The surface of ApaG that this nanobody covers is mostly the face of a β-sheet, together with nearby loops, a bit of helix and a hydrophobic patch.

Target sequence: MADKLYQMEVQAEPQYVAEQSSVANDVYVFAYRVRITNTGSEPAQLISRHWIITDANQQVQEVRGMGVVGEQPHLDPGQVFEYSSAAHITTPYGSMKGAYQMMADDGRRFEASIPEMTLVAPRVLH

Starting nanobody: EVQLLESGGGEVQPGGSLRLSCAASGFSISISLMSWYRQAPGKQREWVSVILPGGETWYAESVKGRFTISRDNAKNTLYLQMSSLRAEDTAVYYCAKHPDDSKRGLFIELNYWGQGTLVTVKP

This is the structural model for those sequences.
């Protein structure tokens, strides 16, 4: 009898996008890529996402939505799902973290934690 | 007004190469995050690659070293050069534009999609 393990590993990495940003309008855009790996023993589906964004003024925004990039990916043990997207904050630095809400094929719900990304816009002295 | 039109799909032998194109209109690809996704029969759509406005490129592990994303800003066209093709690369390939409305307070994880172009890698 093997114990069931409900677990995803999430890697998330940001990159500042100067071309979509506007310092004059307090818009700082970051692209990010996400890699989700089912490191557990049970097949599961990503149902929804929850992002927590904190800016340099300690203002917190929360974003909730169904799926990611229009998909609710199903991952068997060992399977990987990757995507890229973008976000913005109104200060030149901040952070993003969160979780995905997962449903295992056996009906068990669990969360996949998204590690905190530090968002830092480069300083431009011109 | 955003329109994306993929082309260049077809049948190819294993180990072969294809170049996909995505003609864009209604916006400039030079300042956009542009991506390729693919969907194999009976599977969910998966991300393949993205090119950032500054020229940085990111690839899914399954295609790294075999696929190259690029663009021609003068032609407003995105490309995916595929080489060393395998049976598991058989899919409909989609060009995607990330939203660039930076004034919204919510993250937009929905893309604008093209109609797709089919790539079949035969045994």
């Amino acid at each position: 009898m093997a114990d069931k393990l409900y677990q995803m590993e999430v890697q998330a990495e940001p990159q500042y996008v100067a071309e979509q940003s506007s310092v004059a309008n307090d818009v700082y855009v970051f692209a990010y890529r996400v890699r989700i790996t089912n490191t557990g023993s049970e097949p599961a589906q990503l149902i929804s996402r929850h992002w927590i964004i904190t800016d340099a003024n300690q203002q917190v925004q929360e974003v909730r939505g169904m799926g990611v990039v229009g998909e609710q990916p199903h991952l068997d043990p060992g399977q990987v799902f990757e995507y890229s997207s973008a976000a913005h904050i109104t200060t030149p630095y901040g952070s993003m973290k969160g979780a995905y809400q997962m449903m295992a094929d056996d009906g068990r719900r669990f969360e996949a934690s998204i590690p905190e990304m530090t968002l830092v816009a480069p300083r431009v002295l011109h | 007004e955003v329109q994306l039109l993929e082309s260049g799909g077809g049948e190819v032998q294993p180990g072969g190469s294809l170049r996909l194109s995505c003609a864009a209109s209604g916006f400039s690809i030079s300042i956009s995050l542009m991506s390729w996704y693919r969907q194999a029969p009976g599977k969910q759509r998966e991300w393949v690659s993205v090119i950032l406005p500054g020229g940085e490129t990111w690839y899914a592990e399954s295609v790294k070293g075999r696929f190259t994303i690029s663009r021609d800003n003068a032609k407003n066209t995105l490309y995916l050069q595929m080489s060393s093709l395998r049976a598991e690369d058989t899919a409909v390939y989609y060009c995607a534009k990330h939203p660039d409305d930076s004034k919204r307070g919510l993250f937009i994880e929905l893309n604008y999609w093209g109609q797709g172009t089919l790539v079949t890698v035969k045994p």

Numbering is sequential along each chain and follows no antibody scheme. All structures here are computer models, and every effect on binding is predicted from them rather than measured.

Step 1 makes two CDR3 mutations, H98Q+S102T. The binder's H98 rests against target S85, and S102 hydrogen-bonds through its backbone to target H88. Predicted affinity decreases sharply. Q98 bonds to the backbone of target S84 and T102 leans on H88, while the binder's F107 loses target I53 and M96. That lost hydrophobic packing may be the cost, though neither mutation can be singled out.

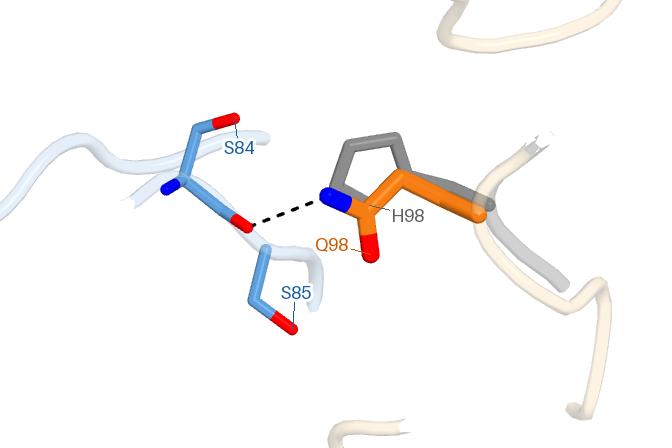
H98Q beside target S84 and S85, with the old side chain gray, the new one orange and target residues blue. Dashes in these pictures mark polar contacts in a single prediction; a bond that most other predictions lack is treated as absent in the text.

Step 2, again from the start, is P53R, replacing a CDR2 proline that lies against target V17 and E19. It is predicted to destabilize the complex severely. The model cannot place this binder reliably, so there are no new contacts to interpret. Possibly the loop depends on proline's rigidity or compact shape.

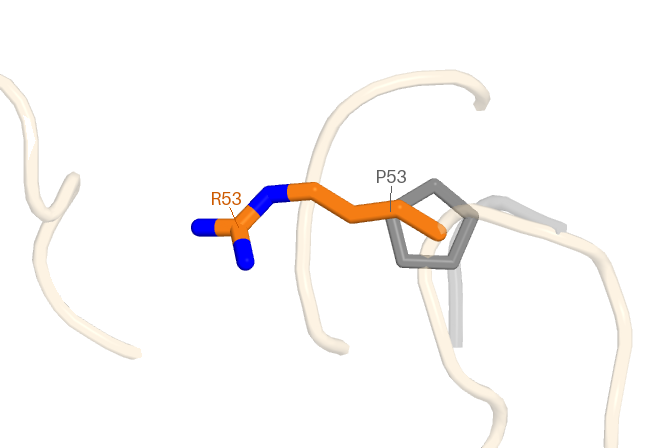
P53R, with the old binder laid onto the new pose and no target residue near enough to draw.

Step 3 changes the neighboring glycine, which only grazes target E19, with G54K. The mutation is predicted to be very harmful, even though K54 forms a salt bridge with E19. The contacts don't explain this, but glycine may allow a backbone turn that lysine strains.

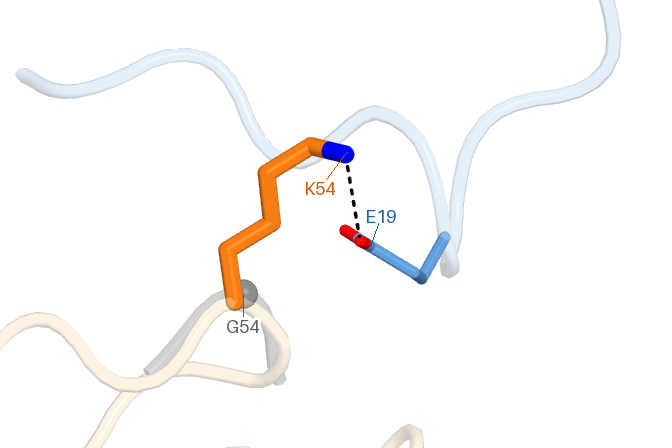
G54K next to target E19.

In step 4, H98Y puts a larger ring where histidine meets target S85. Predicted affinity decreases, and the start remains the running best. Y98 contacts target S84 and S85 and hydrogen-bonds to S84, but the binder's S102 loses its bond to target H88 and F107 leaves target W51. Fitting tyrosine in may displace other parts of CDR3.

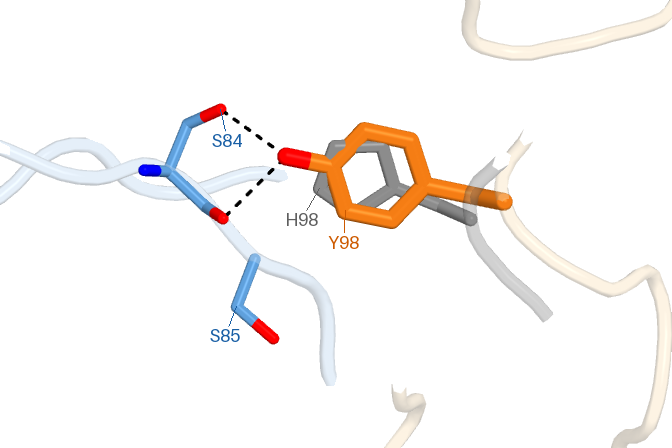
H98Y with target S84 and S85.

Step 5 is D101P, at a CDR3 aspartate with no consistent partner on the target. This is predicted to stabilize the complex and becomes the running best. P101 nestles against target Q20, V29 and H88. Proline probably helps by supplying nonpolar surface and stiffening the loop.

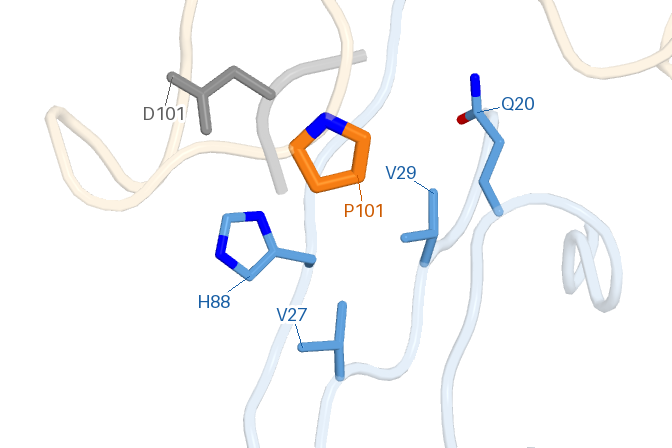
D101P among target Q20, V27, V29 and H88.

With P101 in place, step 6 tries L106P+I108A. The binder's L106 touches target Q61 and V63, whereas I108 makes no lasting contact. The pair is predicted to be harmless but no help, and is not kept. P106 retains only V63, and A108 stays unengaged, suggesting that neither original side chain is essential here.

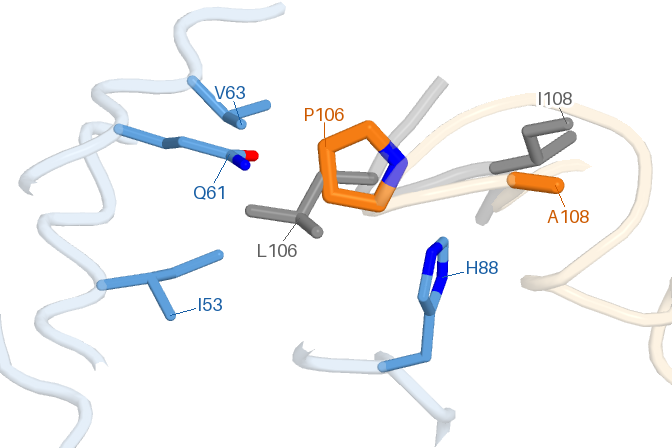
L106P+I108A near target I53, Q61, V63 and H88.

Step 7 takes L106P alone, again removing the leucine from target Q61 and V63. Predicted affinity is essentially unchanged, so the running best keeps leucine. P106 merely brushes target Q61 and A86 through H88. The similar result in step 6 implies that I108A mattered little there.

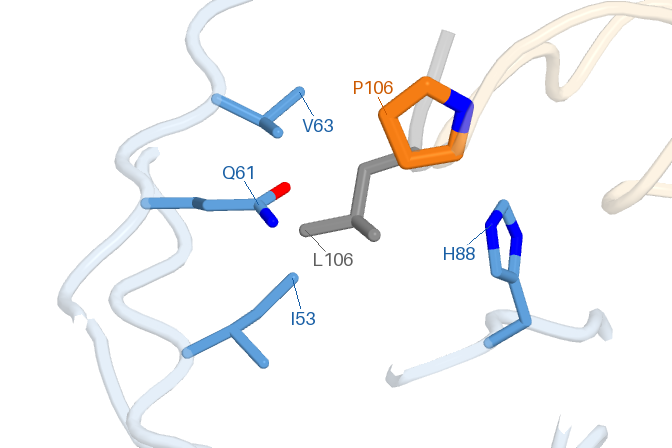
L106P alongside target I53, Q61, V63 and H88.

Step 8, V50Q, alters a CDR2 valine just within reach of target S84. The predicted effect is neutral, and valine stays. Q50 hydrogen-bonds to S84, but the salt bridge from binder R45 to target E71 disappears. Gains and losses may cancel, especially as a new hydrogen bond must replace bonds to water.

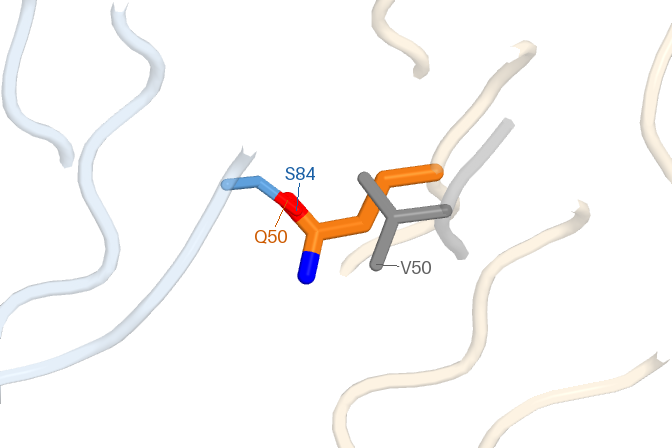
V50Q facing target S84.

Step 9 combines L106P+F107I. L106 sits on target Q61 and V63, and F107 on target Y32, W51, I53, V63, A87 and M96. Predicted affinity increases, and both mutations join the running best. I107 holds on to W51, I53, A87 and M96, while P106 now meets I53, Q61 and V63 and pairs its backbone with that of target H88. Since L106P alone was neutral, F107I seems to make the difference, perhaps because a smaller side chain lets the loop settle closer. Whether it would help without the proline is untested.

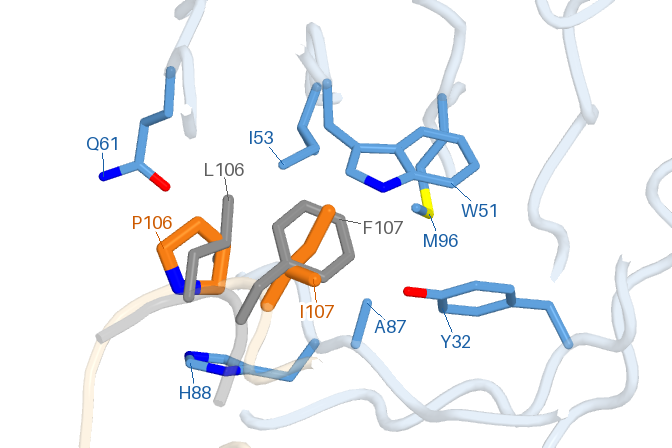
L106P+F107I with target Y32, W51, I53, Q61, A87, H88 and M96.

Step 10 is W58K+I108Y. In CDR2, W58 spreads across target Q15, A31, Y32 and R33, and in CDR3, I108 now has a backbone hydrogen bond to target S85. The pair is predicted to destabilize the complex greatly and is dropped. K58 forms a salt bridge with target E13 but keeps only R33 of its old partners, and Y108 scarcely reaches target S85 and A86. Losing tryptophan's broad face is a plausible cause, though tyrosine may share the blame.

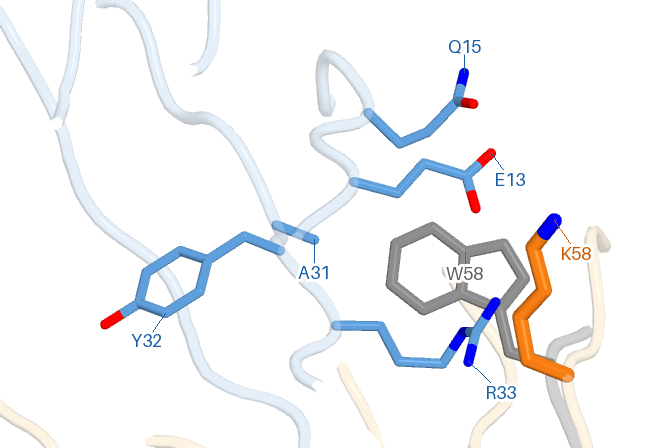
W58K over target E13, Q15, A31, Y32 and R33.

Step 11, G54R+S102T, changes two lightly engaged residues: G54 is near target E19, and S102 near target V27 and H88. A large decrease in predicted affinity follows, so neither is carried forward. R54 forms a salt bridge with E19, and the T102 backbone bonds to H88, while binder I31 and Q44 lose hydrogen bonds to target Q20 and H74. The echo of G54K suggests a need for glycine, but S102T also appeared in step 1 and could contribute.

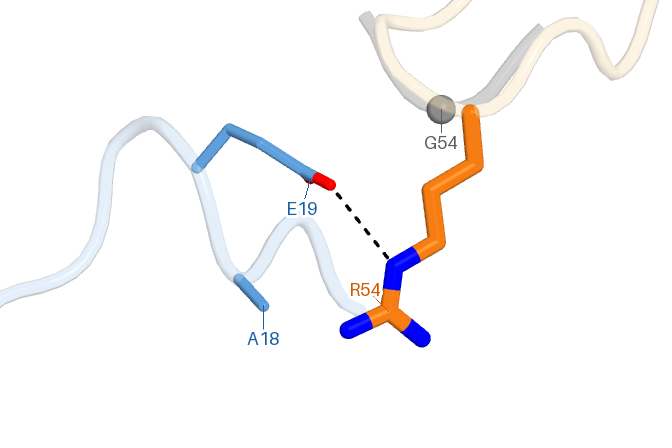
G54R beside target A18 and E19.

Step 12 makes V50L, where the valine by now presses on target S84. It is predicted to be helpful and enters the running best. L50 itself only skims S84, so direct contact doesn't explain the gain. Elsewhere, binder L33 picks up target Q20, and P101 and S102 engage target H88, so leucine may subtly reseat the binder.

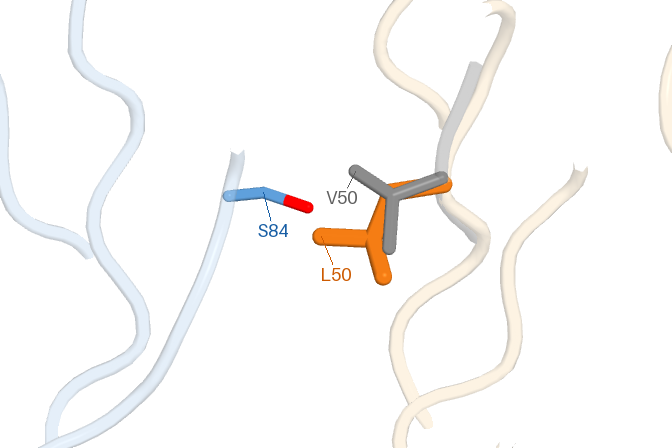
V50L next to target S84.

Step 13 tries G105Q+P106T. G105 hardly meets target H88, while P106 bonds to its backbone and contacts target I53, Q61 and V63. The combination is predicted to be harmful and is discarded. Both new residues make backbone bonds to H88, and T106 touches I53 and hydrogen-bonds to Q61, but gives up V63. Binder L33 also loses target V17 and A31. The added polar bonds may not repay the lost packing, with either mutation potentially responsible.

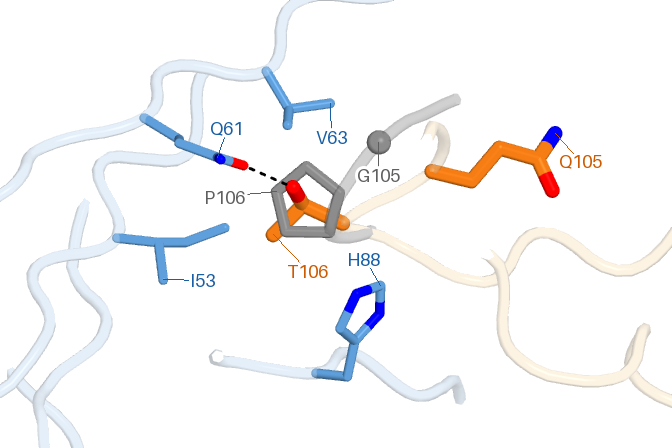
G105Q+P106T near target I53, Q61, V63 and H88.

Step 14 is D100L, at a CDR3 aspartate in marginal contact with target Q20. Predicted affinity holds about level, and aspartate stays. L100 lies against Q20 and binder I108 gains target A86 and A87, but binder L33 loses V17, Q20 and A31, which looks like an even trade.

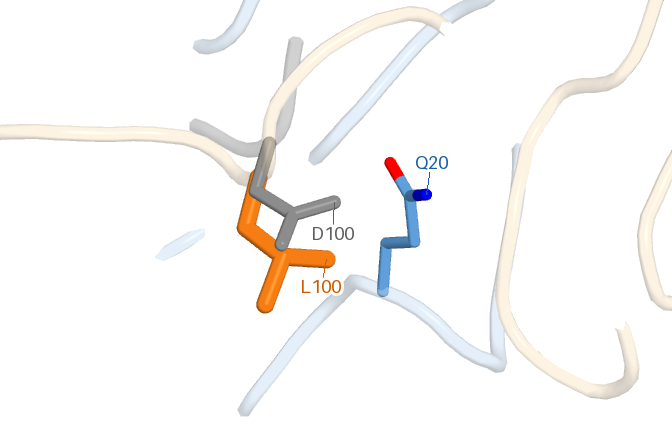
D100L with target Q20.

The best design overall carries V50L+D101P+L106P+F107I. Its interface is modelled with confidence, and its predicted affinity is far above that of the start.

Final sequence: EVQLLESGGGEVQPGGSLRLSCAASGFSISISLMSWYRQAPGKQREWVSLILPGGETWYAESVKGRFTISRDNAKNTLYLQMSSLRAEDTAVYYCAKHPDPSKRGPIIELNYWGQGTLVTVKP

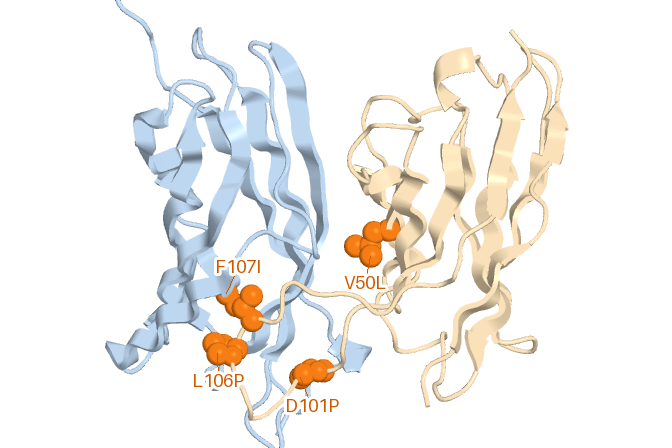
The whole final complex, with ApaG pale blue, the binder pale orange and the side chains changed from the start as orange spheres.

For this target, the predictions favor a compact, nonpolar CDR3: proline at binder position 101 against target V29 and H88, and proline at 106 together with isoleucine at 107 over the patch formed by target W51, I53, V63, A87 and M96. In CDR2 they favor leucine at 50 and keeping P53, G54 and probably the broad aromatic W58. At binder position 98, they prefer histidine to tyrosine.

The models also feature binder E109, which pairs with target R49 and hydrogen-bonds to Y32, W51 and Y83, along with framework R45 against target E71 and W47 on the sheet. These look worth preserving, although no mutation tests them.

What the predictions discourage is putting long, positively charged side chains at binder positions 53, 54 and probably 58, even with a target glutamate in reach, and trading existing packing for an extra hydrogen bond or salt bridge.